The target was the ribosomal-protein-alanine acetyltransferase RimJ.

Target sequence: MARSVFRFLSRQPESVEIASKDYLLRLPRYADYGQWYQLRSASRSFLEPWEPTWRTDEMTEGAFRSRVIRNEQEYASGQAVPLFLFRKPDEILLGGLSIGHIRRGAAQNCMIGYWMGQKFAGQGHMYEALKLTIPYIFSTLELHRIEAACIPENTRSIRLLEKAGFEREGYLRQYLKINGQWRDHLMFSLLSADAVPSRNMPL

Starting minibinder: SMAEGLSEEDKERLRELFEIYDRLAERFGDSELGRRLRKAYKLFVLKMYFTDDPEIKREYIEEMLERLREAQ

In silico complex, binder last:
Amino acid sequence: MARSVFRFLSRQPESVEIASKDYLLRLPRYADYGQWYQLRSASRSFLEPWEPTWRTDEMTEGAFRSRVIRNEQEYASGQAVPLFLFRKPDEILLGGLSIGHIRRGAAQNCMIGYWMGQKFAGQGHMYEALKLTIPYIFSTLELHRIEAACIPENTRSIRLLEKAGFEREGYLRQYLKINGQWRDHLMFSLLSADAVPSRNMPL
Amino acid sequence: SMAEGLSEEDKERLRELFEIYDRLAERFGDSELGRRLRKAYKLFVLKMYFTDDPEIKREYIEEMLERLREAQ
């Protein structure tokens, strides 16, 4: 077998790094605590209506380090790819995007979730992150279907998913407990086949 | 369309890319190398689908072509 073919299909990196000129998505590291703490603290009132109730230790360095270890274990075992979103070149933390609930076998799907720091929201950053992440999900992870659920009042998230090509397919009664209350969600999905471009070329 | 916005030169490179890929995919079939080839191609196609910038498309085409030519 030709060795050049193996170089073509270079080995998967030990860690995940999804990048463009302007953006980097990677697993959280211990050193990210300072930026993460500042961004989450400054964004708390912006995020709380859309997130499960924060644990009392949510913001401690110890809890953060424990989450970093768990994130690495989830990635290593193929259960999730929990990413931080950075702006290049200075690696300024903007938010997070997680590929979670990866299921194999007959399912071959995942559920994505994301958050933006308040000062970076509404500027198109998460759309660019999705454009980098969707190819990774369908090609590198070889999944068939991406799911995303959002609260009906979250019009920004709905517009984002629609812009990225997701299709609304369901209404989920009391799907998740968010900020102390069981909330209905809209279910969106994107299929690998939906993102197959034509080879056709204009004459 | 993957070709949208490309120069005629870049469209020609894209056609060459498809020809080489199709030959390699047929040659390798369902082998492990064939599976890896299809995975790399799928990544390329999806990256092309999600970008509108012709300069970025050119970079993706050149990168993929180089890899395909090495596999011939």

All structures and binding outcomes described here were predicted by computation, not measured.

## Round 1: Leu46Phe and Phe50Trp

The Leu46Phe and Phe50Trp variant was predicted to bind more weakly than its parent, the starting design. Both original residues, on binder helix 2, lay against target Pro135 and Ala195, with Leu46 also reaching target Phe138, and Phe50 target Lys131 and Ile134. The variant could not be placed reliably, so crowding of this largely nonpolar patch was only a possible explanation.

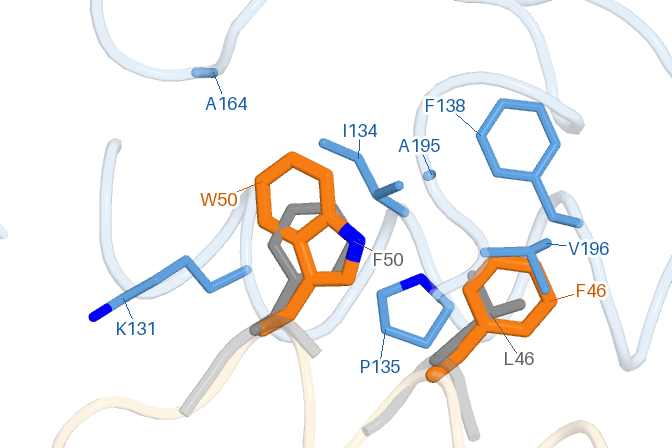
Leu46Phe and Phe50Trp, with old side chains gray, new ones orange, and target residues including Pro135, Phe138 and Ala195 blue. The close-ups each come from a single predicted structure, whose polar contacts are dashed; the discussion ignores those that don't recur across predictions.

## Round 2: Leu33Phe

With Leu33Phe installed, the binder was expected to match the parent, which was kept. Leu33, on helix 2, had touched target Val5 and Leu9, whereas phenylalanine found no lasting partner. Those contacts apparently contributed little.

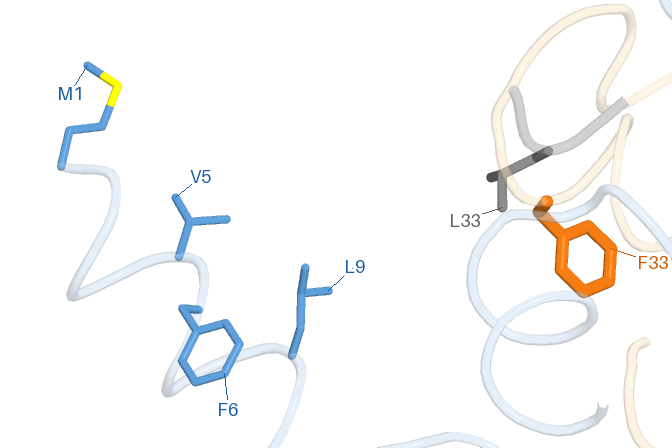
Leu33Phe beside target Val5, Phe6 and Leu9.

## Round 3: Leu46Ile

For Leu46Ile, predicted binding deteriorated. Leucine had rested on target Pro135, Phe138 and Ala195, but the variant gave no trustworthy complex. Isoleucine is the same size but branches nearer the backbone, suggesting that shape mattered here.

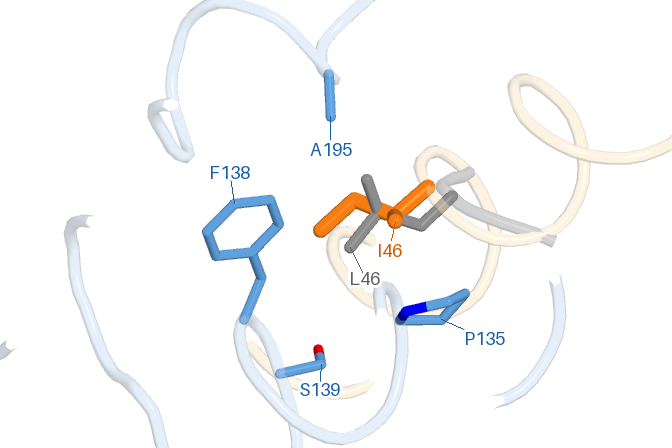
Leu46Ile beside target Pro135, Phe138 and Ala195.

## Round 4: Leu43Asn and Arg67Asp

The computed verdict on Leu43Asn with Arg67Asp was stabilizing for binding, and this variant became the parent. On helix 2, Leu43 had touched target Pro135 and Ser139, hydrogen-bonding to the serine through its backbone. Asn43 also bonded to Ser139, whose hydroxyl suits a small polar amide.

On helix 3, Asp67 stayed against target Phe8 but lacked arginine's hydrogen bond to that residue's backbone. Binder Leu33 also lost target Val5, and binder Lys39 lost target Ser139. Neither change could be credited alone.

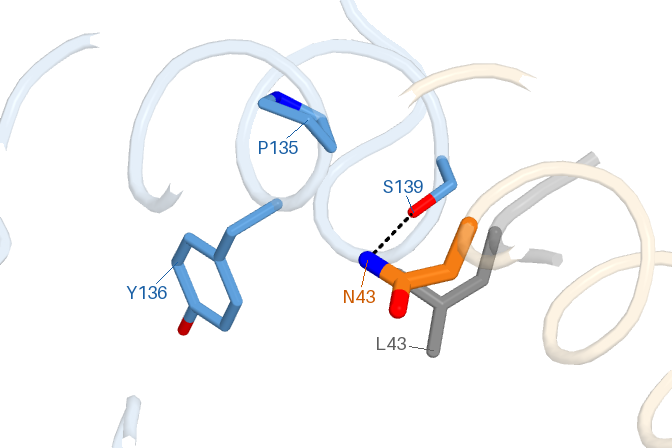
Leu43Asn beside target Pro135, Tyr136 and Ser139.

## Round 5: Asn43Lys

The Asn43Lys variant was predicted to show weaker binding than the parent. Its position on the target was uncertain, but the longer, charged lysine may have been unable to reproduce asparagine's hydrogen bond to target Ser139. Asn43 stayed.

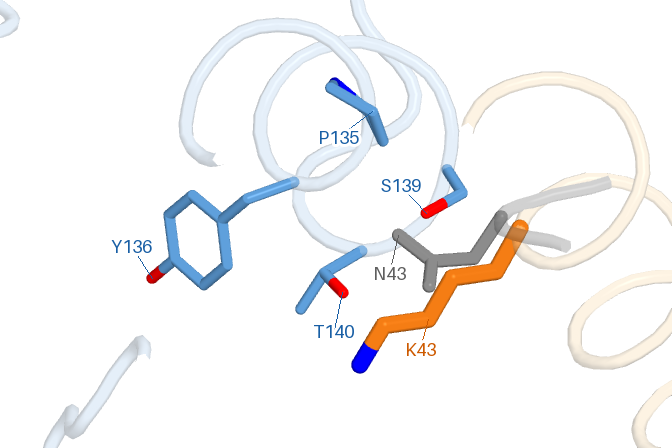
Asn43Lys near target Tyr136, Ser139 and Thr140.

## Round 6: Phe50Val and Ala71Leu

With Phe50Val and Ala71Leu installed, the design was modelled as an inferior binder. Phe50 had covered target Lys131, Ile134, Pro135 and Ala195, while Ala71, on helix 3, touched target Phe8. Valine may have been too short for its patch, but no reliable structure emerged and this round did not separate the changes.

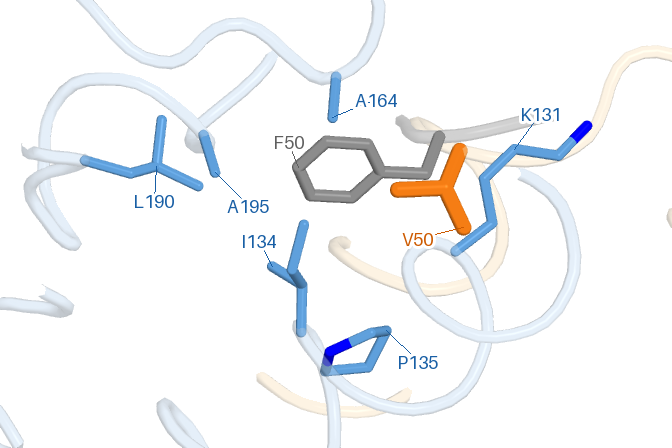
Phe50Val near target Lys131, Ile134 and Pro135.

## Round 7: Phe18Ile and Leu37Gln

For Phe18Ile with Leu37Gln, predicted binding deteriorated sharply. Phe18, on helix 1, had leaned on target Arg199 and Met201, and Leu37, on helix 2, on target Phe8. Removing the ring or putting a polar amide beside Phe8 could each have cost nonpolar contact, although there was no dependable model to show it.

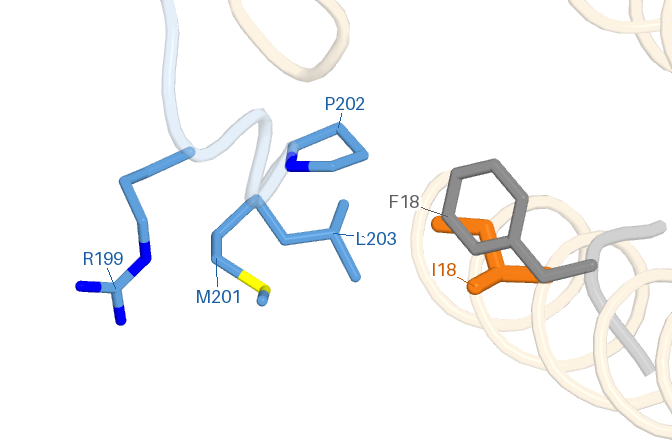
Phe18Ile near target Arg199 and Met201.

## Round 8: Leu33Glu and Ala71Leu

The computed verdict on Leu33Glu with Ala71Leu was neutral, and neither was adopted. Glu33 only grazed target Leu9, where leucine had packed. Leu71 met target Phe6 and Leu9 in place of Phe8, and binder Asp67 gained target Arg7. The effects could have been small or could have cancelled.

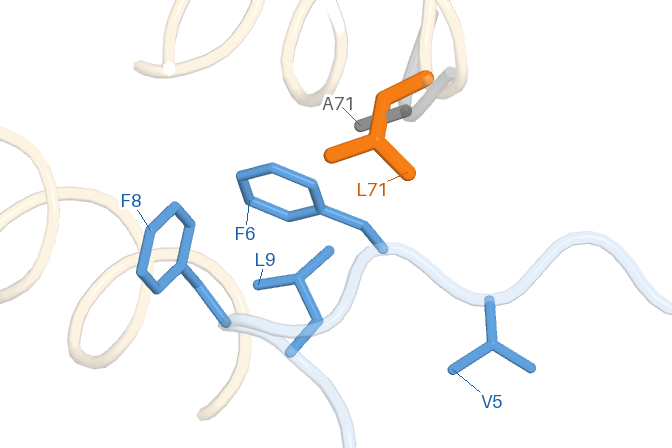
Ala71Leu among target Val5, Phe6, Phe8 and Leu9.

## Round 9: Lys47Arg

The Lys47Arg variant was predicted to bind more strongly and became the parent. Lys47, on helix 2, had touched only target Pro135. Arginine kept that contact, reached target Leu132 and hydrogen-bonded to the backbone of target Ala19. Since the charge was unchanged, its longer reach and broad hydrogen-donating tip probably made the difference. Binder Lys39 meanwhile exchanged a bond to the backbone of target Thr140 for a salt bridge with target Glu142.

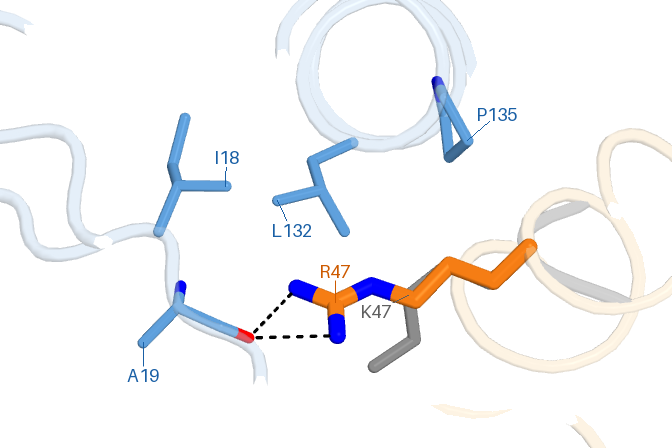
Lys47Arg beside target Ala19, Leu132 and Pro135.

## Round 10: Arg47Val

With Arg47Val installed, the binder was expected to be inferior to the parent. Valine retained target Pro135 but lost Ala19 and Leu132, and binder Asn43 lost its bond to target Ser139. Target Phe6 now met binder Asn43, Phe44, Val47 and Tyr60, which apparently did not compensate.

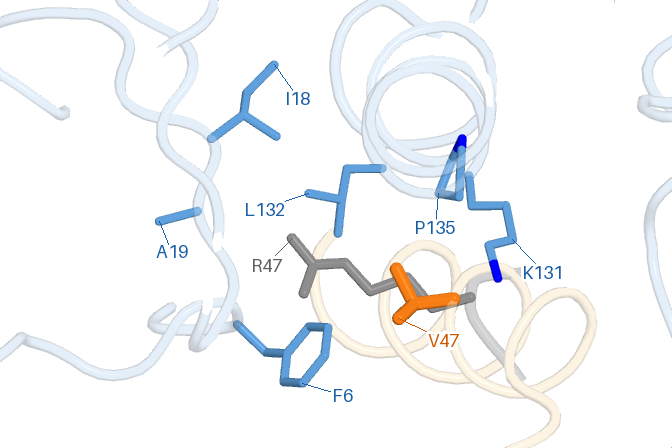
Arg47Val near target Phe6, Ala19 and Pro135.

## Round 11: Glu63Tyr

For Glu63Tyr, computed binding worsened. Glu63, on helix 3, had no consistent target partner, whereas tyrosine lay against target Arg3 and Phe6. Binder Asn43 and Phe44 also gained contacts, while binder Glu59 lost target Lys21. The contacts did not readily explain the decline.

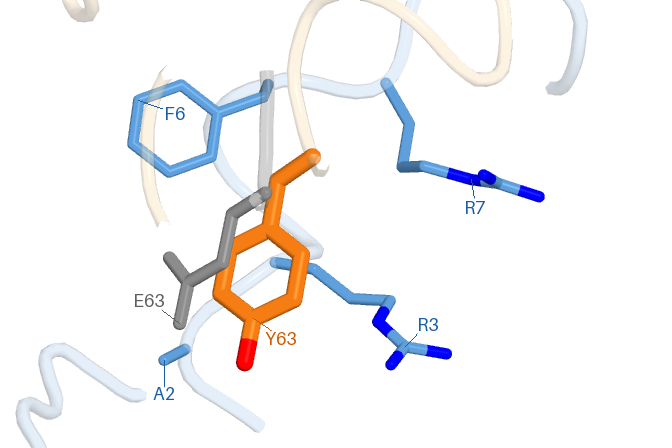
Glu63Tyr near target Arg3, Phe6 and Arg7.

## Round 12: Ala71Leu

The predicted effect of Ala71Leu alone was neutral, so alanine stayed. In this parent Ala71 touched target Phe6; leucine instead met Phe8 and Leu9, and binder Arg36 gained target Arg11. This tolerance pointed to Phe50Val as the likelier liability in round 6, although the parent had since changed.

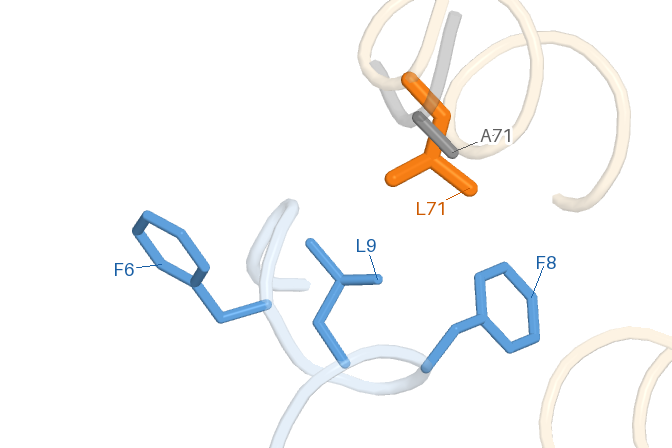
Ala71Leu beside target Phe6, Phe8 and Leu9.

## Round 13: Lys11Trp and Leu46Gln

The Lys11Trp and Leu46Gln variant was predicted to bind far more weakly than the parent. On helix 1, Trp11 traded lysine's hydrogen bond to the backbone of target Pro202 for contact with target Met201, which binder Leu14 and Arg15 lost.

Gln46 retained target Pro135 and Ala195, adding Phe138 and a bond to the Ser192 backbone, while binder Arg47 lost its bond to target Ala19. Burying a polar amide in a nonpolar patch may have been costly, but either change could have been responsible.

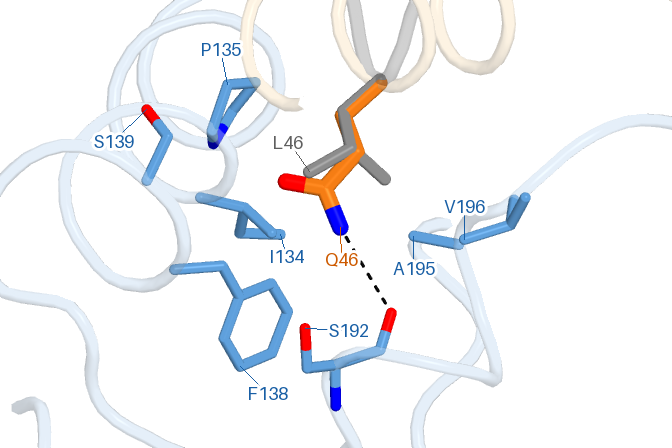
Leu46Gln among target Pro135, Phe138, Ser192 and Ala195.

## Round 14: Phe50Met

With Phe50Met installed, the design was modelled as a far superior binder and became the parent. Methionine kept target Lys131, Ile134 and Pro135 but released Ala195. The binder shifted, bringing its Leu68 onto target Phe8, while its first three residues lost contacts with target Arg199, Asn200 and Met201. A flexible nonpolar chain, longer than valine and slimmer than an aromatic ring, may have let the helices settle more favorably.

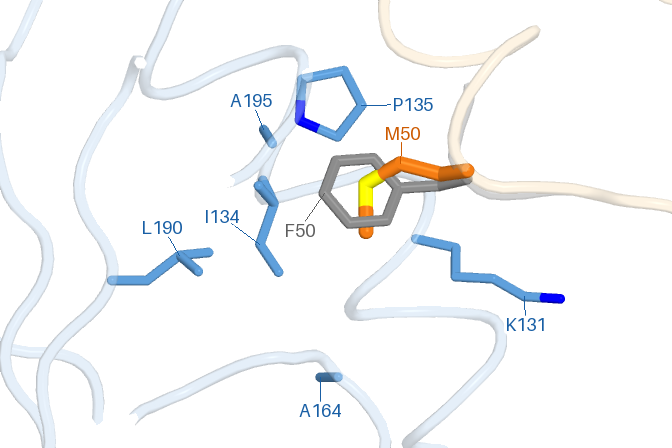
Phe50Met beside target Lys131, Ile134 and Pro135.

## Round 15: Arg47Tyr

For Arg47Tyr, predicted binding fell steeply, and no convincing bound arrangement emerged. Arginine had linked the backbone of target Ala19 with target Leu132 and Pro135. A rigid, uncharged ring probably could not provide the same reach and bonding geometry.

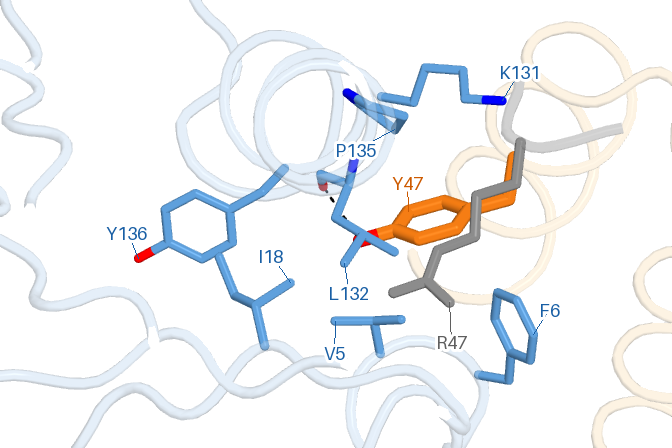
Arg47Tyr near target Ile18, Leu132 and Pro135.

## Round 16: Arg36Glu

The computed verdict on Arg36Glu was strongly destabilizing for binding. Arg36, on helix 2, had bonded to the backbone of target Leu9 and lain along Leu9, Ser10 and Arg11. Reversing its charge might have relieved repulsion from target Arg11, but glutamate is shorter and its carboxylate cannot donate a hydrogen bond. Those losses plausibly dominated, although the variant's placement remained unresolved.

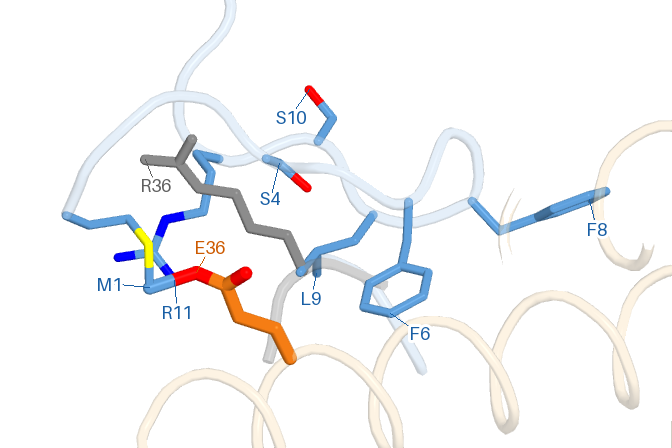
Arg36Glu beside target Leu9, Ser10 and Arg11.

## What the predictions favored

The best design came from round 14. It carried Leu43Asn, Lys47Arg, Phe50Met and Arg67Asp, had a confidently modelled interface, and was predicted to bind far better than the start.

Final sequence: SMAEGLSEEDKERLRELFEIYDRLAERFGDSELGRRLRKAYKNFVLRMYMTDDPEIKREYIEEMLEDLREAQ

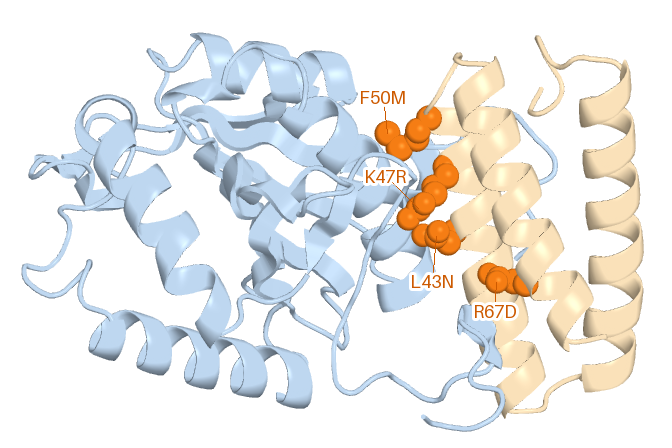
The final complex, with the target pale blue, the binder pale orange, and side chains changed from the start as orange spheres.

The predictions favored an interface carried mainly by binder helix 2. Its nonpolar center was Leu46 and a flexible Met50, set against the patch around target Pro135. Around them, long hydrogen-bond donors, binder Arg36 and Arg47, reached the target backbone at Leu9 and Ala19. The small polar Asn43 bonded to target Ser139, and binder Lys39 paired with target Glu142.

Target Phe8 offered a second anchor, met by binder Leu37, Ala40, Asp67 and Leu68. Asp67 also formed a salt bridge with target Arg7 in the final model, although its benefit was never separated from that of Asn43. Binder positions 33 and 71 tolerated the replacements tried without improving.

Within the binder, the predictions argued against isoleucine at 46, lysine at 43, valine or tyrosine at 47, glutamate at 36 and tyrosine at 63. Aromatic or polar residues at 46, valine or tryptophan at 50, and the changes at 11, 18 and 37 were disfavored only as members of pairs. Overall, the models favored well-fitting nonpolar side chains flanked by hydrogen bonds, and extra contacts alone did not ensure stronger predicted binding.